Client: The target is an actinomycete ATP-binding protein, possibly just one domain of it, and the binder is a nanobody.
Target sequence: MEIKIGVRHIGRELNVETEESAEEIEGSLRDALCTEGGIVVINATKGRRILLPAAQIAYLELATKHPRTVGFGFSGGSD
Starting nanobody: QVQLVETGGGLVQAGGSLRLSCVASGGTFIIHQMGWFRQAPGKERDFVAGIAFISNYEYYQDSVKGRFTISRDNAKNTVYLQMNSLKPEDTAVYYCKAKVSTPSDIYNTYNVWGRGTLVTVSS
Where do they meet?

Consultant: The site spans a largely acidic helix including target E23, E24, G27, R30 and D31, the preceding loop around E20, and strands carrying I39, V41, N43, R49 and L51. Numbering is sequential along each chain, without an antibody scheme. All structures and binding effects here are computed predictions, with nothing measured.

Client: Each design is made from the best design so far and compared with it. What does E58I do in the nanobody's CDR2?

Consultant: Predicted binding is stronger, and I58 is carried forward. Neither side chain touches the target consistently, although binder Q33 gains a hydrogen bond to target S28. Removing a negative charge near an acidic surface may help, but that is an inference.

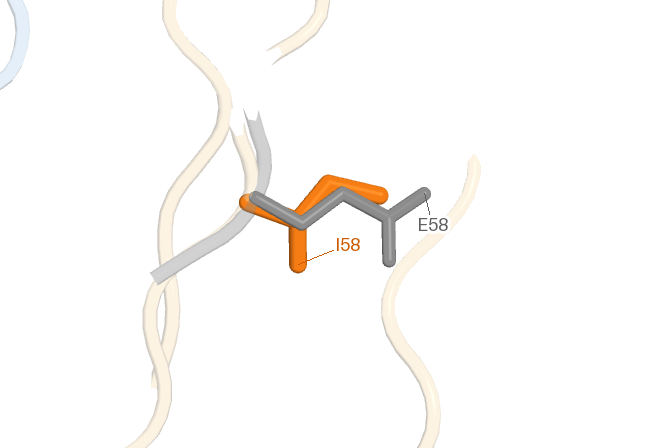
E58I, with no target residue near enough to draw; close-ups show old side chains in gray, new ones in orange and target residues in blue. Throughout, dashed lines are the polar contacts of just the one model drawn; only those that persist from model to model count as bonds in the text.

Client: What about S104Y in CDR3?

Consultant: Predicted affinity is about the same, so S104 stays. Like the serine, the much larger tyrosine finds no lasting contact with the target.

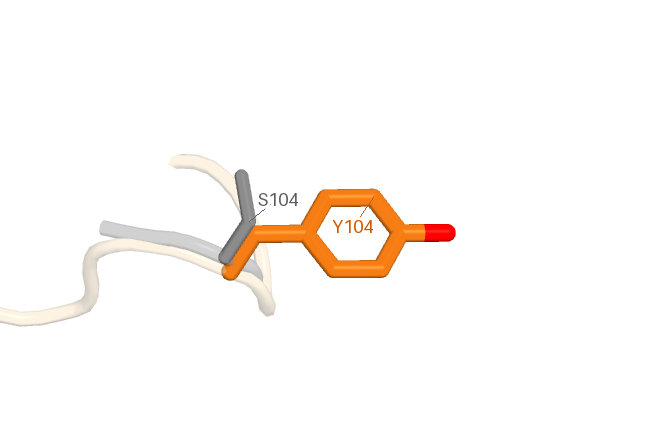
S104Y, with no target residue close enough to show.

Client: How does I58E+T102A+N108Y fare?

Consultant: It is computed to be unfavorable and is dropped. In CDR3, Y108 still lies against target R49 but lacks the asparagine's hydrogen bond, and binder Y107 loses touch with target L51. Positions 58 and 102 make no steady contact before or after. The design also undoes the helpful E58I, so the tyrosine cannot be singled out.

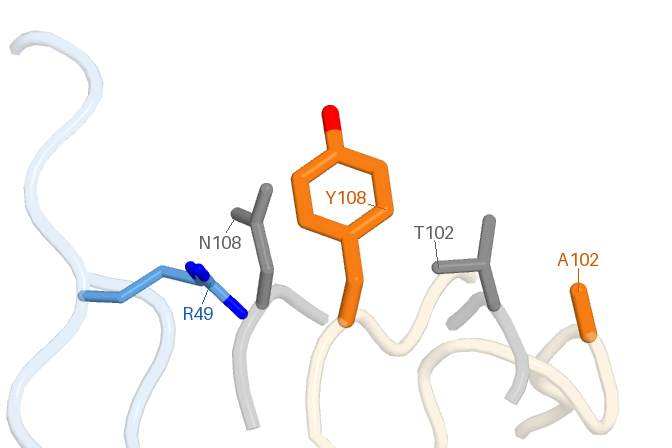
N108Y and T102A, with target R49.

Client: And Y107V, also in CDR3?

Consultant: Predicted binding is essentially unchanged, and Y107 stays. Valine keeps the tyrosine's packing against target I39, V41 and L51, plus its backbone hydrogen bond to R49. This hydrophobic patch apparently does not require an aromatic ring.

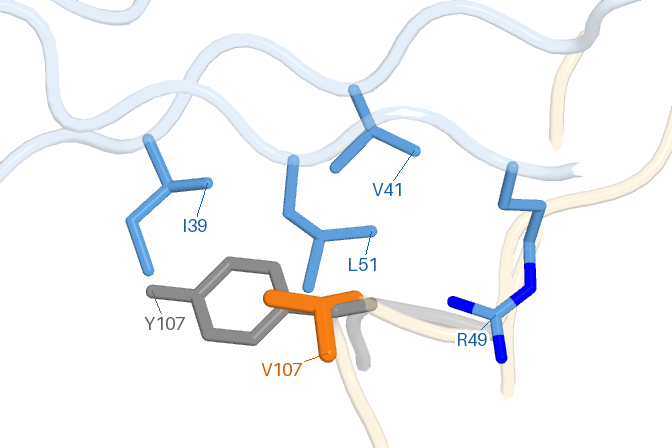
Y107V, with target I39, V41, R49 and L51.

Client: What happens with S55L in CDR2?

Consultant: Predicted affinity falls, so serine is retained. S55 rests against target R30 and D31 and hydrogen-bonds to D31 through both backbone and side chain. Leucine keeps the backbone bond and the R30 contact and reaches target C34, but loses the side-chain bond and packing with D31. A bulky nonpolar group may sit poorly beside that carboxylate.

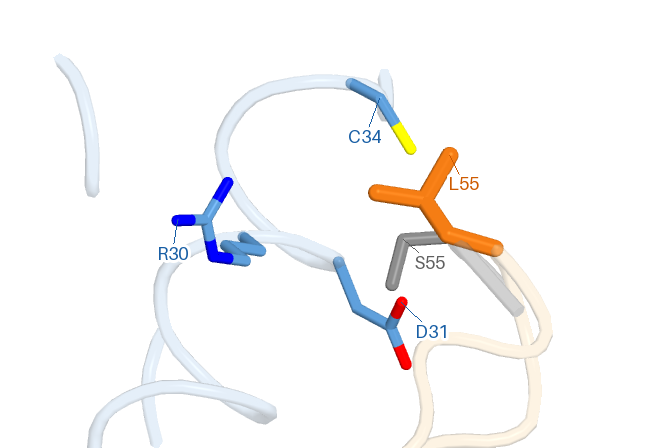
S55L, with target R30, D31 and C34.

Client: What comes of S55G+Y59K+Y107F?

Consultant: Predicted binding is far weaker, and the design is discarded. Beforehand, S55 bonds to target D31, CDR2's Y59 lies along target E23, E26 and G27, and Y107 covers the hydrophobic patch. Afterward, the complex cannot be modelled reliably, so there are no trustworthy new contacts to explain the loss or assign it to one substitution.

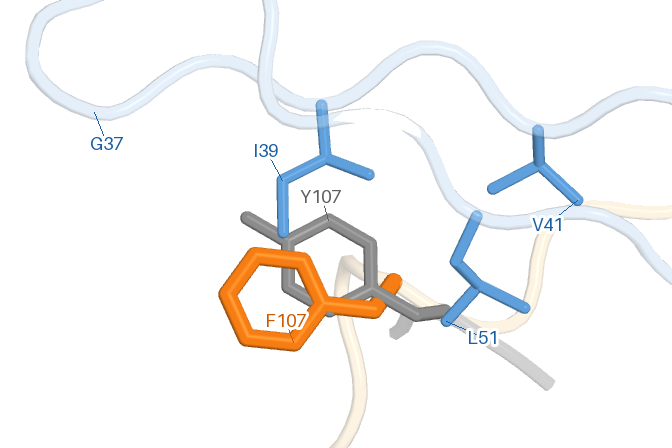
Y107F, with target G37, I39, V41 and L51.

Client: What is the effect of A52V in CDR2?

Consultant: It is computed to be neutral, leaving A52 in place. Alanine sits against target G27, where the absence of a side chain allows a close approach to the helix. Valine keeps that contact and reaches target D31, while binder S55 stops packing against D31. The gain and loss may cancel.

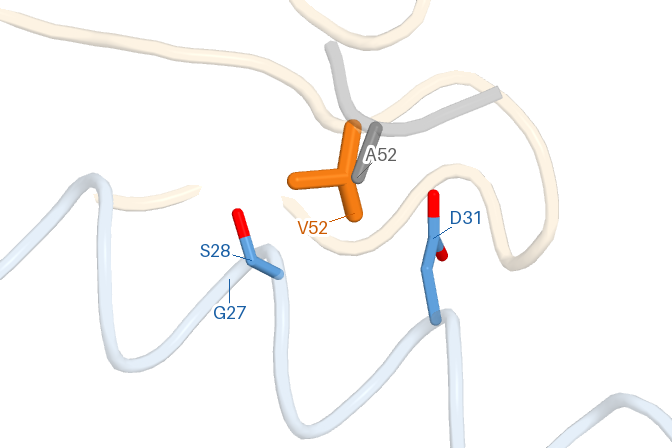
A52V, with target G27, S28 and D31.

Client: And F53L next door?

Consultant: Predicted binding is weaker, so F53 stays. Both residues hydrogen-bond to target D31 through the backbone, and the contacts do not explain the difference. The ring may help shape CDR2.

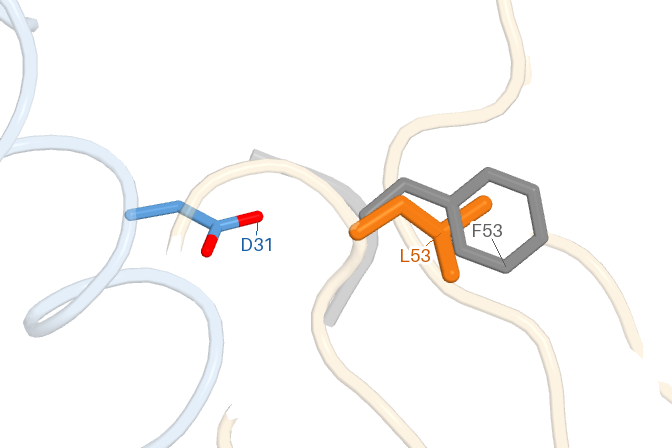
F53L, with target D31.

Client: How does Y107Q compare?

Consultant: Predicted affinity falls, and glutamine is not kept. It still touches target I39, V41 and L51 and retains the backbone bond to R49. Since valine is tolerated with the same contacts, polarity is the likelier problem: an amide pressed against hydrocarbon gives up water without finding hydrogen-bond partners.

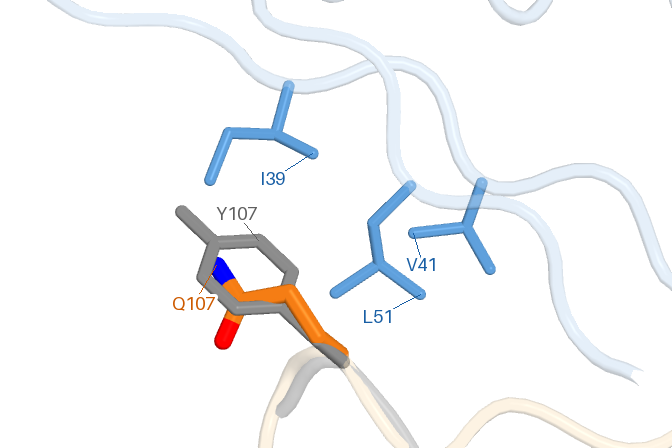
Y107Q, with target I39, V41 and L51.

Client: What about I54M+K99S+N108S?

Consultant: The combination is computed to be unfavorable and is set aside. In CDR2, M54 keeps isoleucine's packing and backbone bond with target D31. In CDR3, S99 loses the lysine's salt bridge to target E20 and its hydrogen bonds to the V41 backbone and N43, while S108 only grazes target R49. Binder T109 also loses its V41 packing and backbone bond to N43, though binder Q33 gains contact with G27. The loosened CDR3 is the probable cause, but no substitution is isolated.

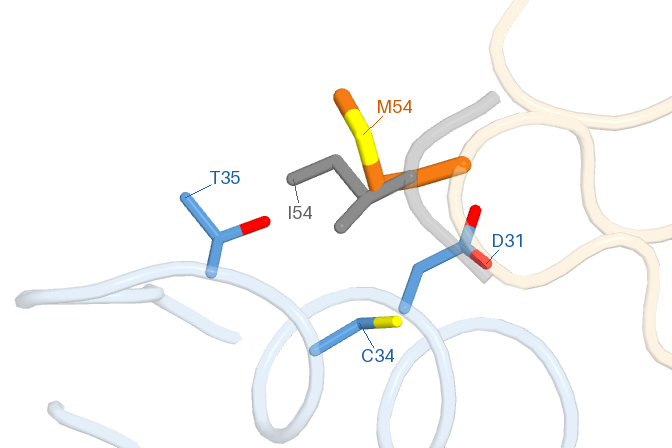
I54M, with target D31, C34 and T35.

Client: What does S104Y+N108R+N111L do?

Consultant: Predicted affinity rises, making this the best design so far, with all three carried forward. N111 in CDR3 only brushes target E20 and N43, whereas leucine packs against both and E19. Binder K97 gains a hydrogen bond to the target E19 backbone, and binder K99 packs against E20 and bonds to S28. R108 lies against target R49, losing the hydrogen bond and bringing like charges together. Y104 still has no steady contact. The closer fit around L111 is a plausible explanation, though the gain belongs to the set.

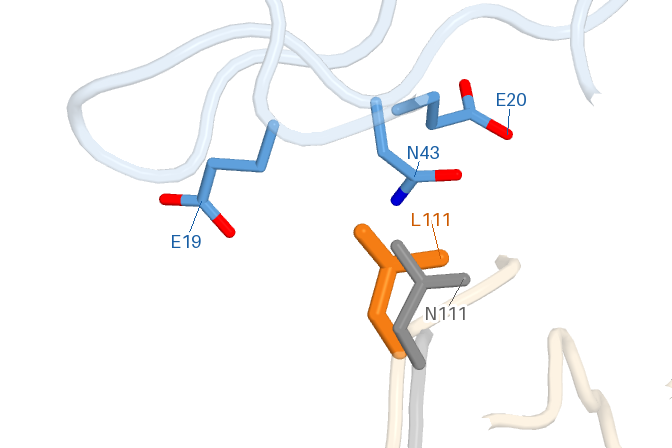
N111L, with target E19, E20 and N43.

Client: And S55G by itself?

Consultant: Predicted binding holds about level, and S55 stays. Glycine keeps the backbone bond to target D31 but gives up the side-chain bond and packing with R30 and D31; binder K99 also loses its bond to S28. The hydroxyl thus seems dispensable, suggesting that leucine's problem is bulk. S55G alone is also unlikely to explain the result with Y59K+Y107F, although the background now differs.

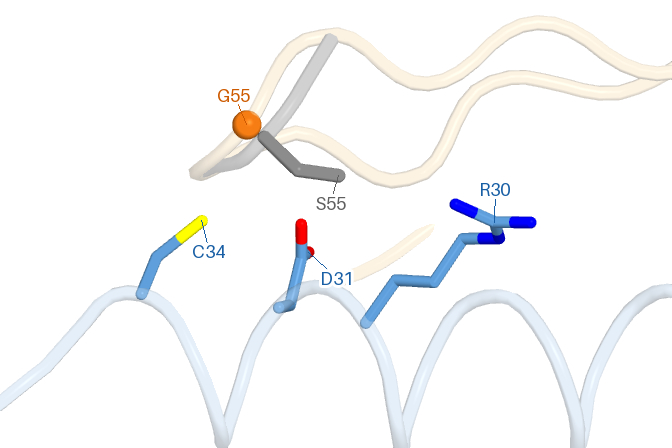
S55G, with target R30, D31 and C34.

Client: How does R108K fare?

Consultant: Predicted affinity hardly moves, so R108 remains. Lysine still packs against target R49, without the close approach of positive charges seen with arginine. That repulsion seems to cost little, and either long side chain serves.

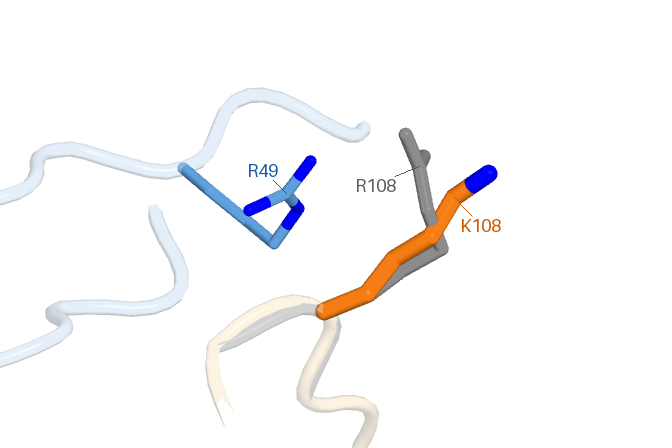
R108K, with target R49.

Client: What about N56S+R108D+L111F?

Consultant: Predicted binding is weaker, and none is kept. D108 forms a salt bridge with target R49, binder Y59 gains contact with target G27, and CDR2 position 56 remains without steady contact. However, F111 keeps only E20 and N43, losing target E19. Binder K97 loses its bond to E19, K99 its packing on E20, and framework F37 its contact with target S21. Those losses may outweigh the salt bridge, or added negative charge may be unwelcome on this acidic target.

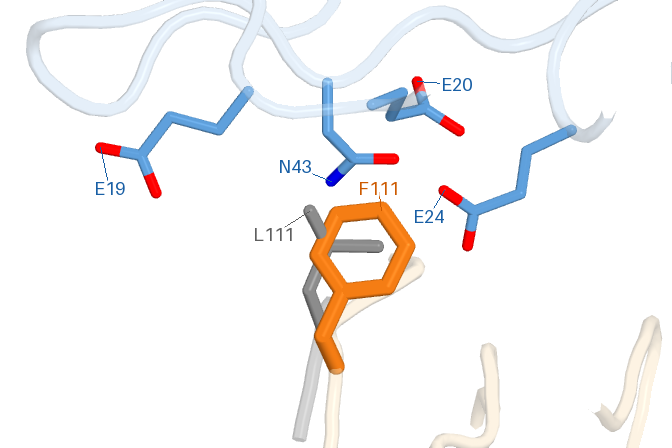
L111F, with target E19, E20, E24 and N43.

Client: And L111H alone?

Consultant: It is computed to be unfavorable, so L111 stays. Histidine, like phenylalanine, touches target E20 and N43 but misses E19, and the same contacts from binder F37, K97 and K99 disappear. With the substitution isolated, the pattern suggests that a flat ring fits here less well than leucine's branched chain, unsettling its neighbors' hold on the target loop.

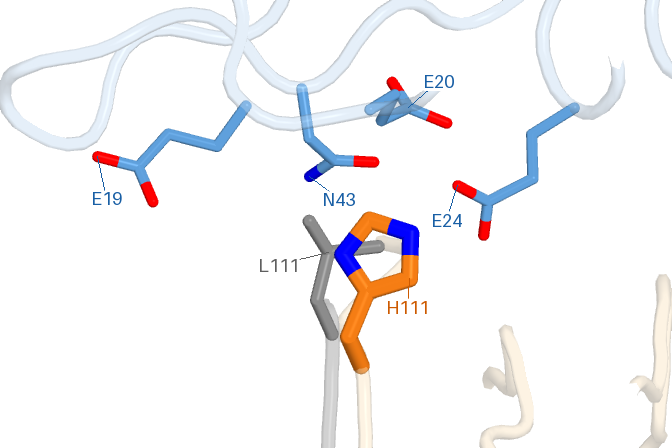
L111H, with target E19, E20, E24 and N43.

Client: What happens with Y59G?

Consultant: Predicted binding is stronger, and G59 joins the best design so far. By this stage the tyrosine packs only against target E23. Glycine has no steady contact, but binder framework residue F47 now reaches target S21. Removing the ring may let the framework settle closer, or glycine may relax the backbone.

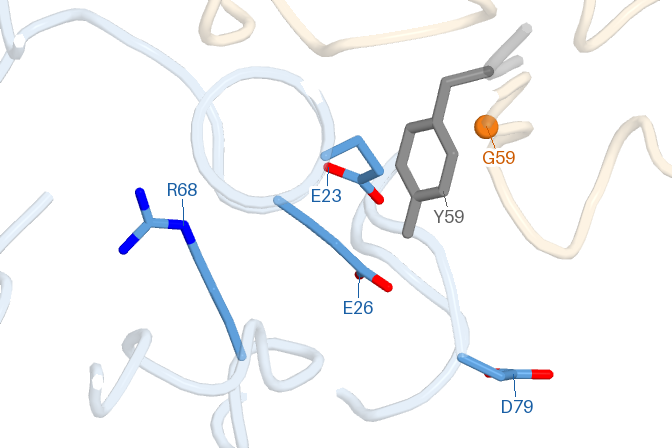
Y59G, with target E23, E26, R68 and D79.

Client: How does H32R+F53L+Y57N do?

Consultant: Predicted affinity falls, and the design is not adopted. In CDR1, R32 only skims target D31, as histidine does. L53 loses the backbone bond to D31. In CDR2, Y57 lies across target E26, G27 and R30 and hydrogen-bonds to E26; the shorter asparagine keeps G27 and R30 and bonds to R30, but loses E26. F53L is already unfavorable alone, so the other substitutions' effects remain uncertain.

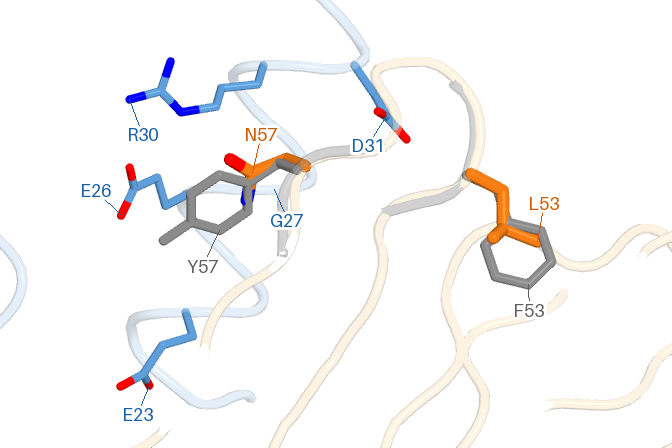
Y57N and F53L, with target E23, E26, G27, R30 and D31.

Client: And K97R in CDR3?

Consultant: Predicted binding is much the same, and K97 stays. Arginine preserves the salt bridge to target E24 and the bond to the E19 backbone, but no longer packs against E24. Binder F47 picks up E24 contact, while binder F37 and L111 lose S21 and E20, respectively. Either positive side chain appears adequate.

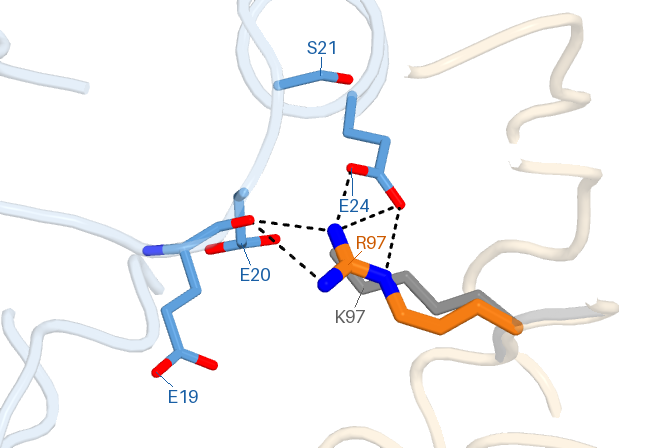
K97R, with target E19, E20, S21 and E24.

Client: Which design is best overall?

Consultant: It is E58I+Y59G+S104Y+N108R+N111L, with a confidently modelled interface and far stronger predicted binding than the start.
Final nanobody: QVQLVETGGGLVQAGGSLRLSCVASGGTFIIHQMGWFRQAPGKERDFVAGIAFISNYIGYQDSVKGRFTISRDNAKNTVYLQMNSLKPEDTAVYYCKAKVSTPYDIYRTYLVWGRGTLVTVSS

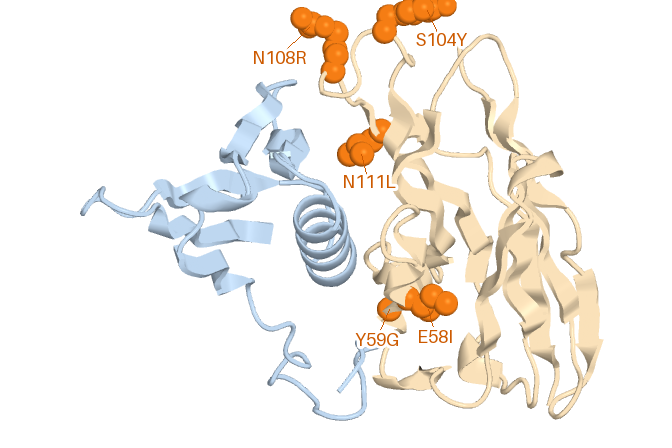
The final complex, with the target pale blue, the binder pale orange and side chains that differ from the start as orange spheres.

Client: So what does this target want from a binder?

Consultant: The predictions favor a CDR2 whose backbone at 53 to 55 bonds to target D31, with phenylalanine at 53 and a small residue at 55. Binder A52 and Y57 cover the helix around G27, while Q33, F37 and F47 meet the stretch from S21 to S28. Isoleucine is preferred to glutamate at 58, and glycine to tyrosine at 59.

In CDR3, they favor retaining positive side chains at 97 and 99 for target E24 and E20, with leucine at 111 beside that loop. Position 107 suits tyrosine or valine against target I39 and V41, T109 bonds to target N43, and 108 accepts arginine or lysine against R49.

They argue against leucine at 53 or 55, a polar amide at 107 and, judging by histidine and less directly phenylalanine, rings at 111. Shortening K99 or Y57, or putting lysine at 59, is suspect only from combined substitutions. A new salt bridge does not ensure a predicted gain when the surrounding fit loosens.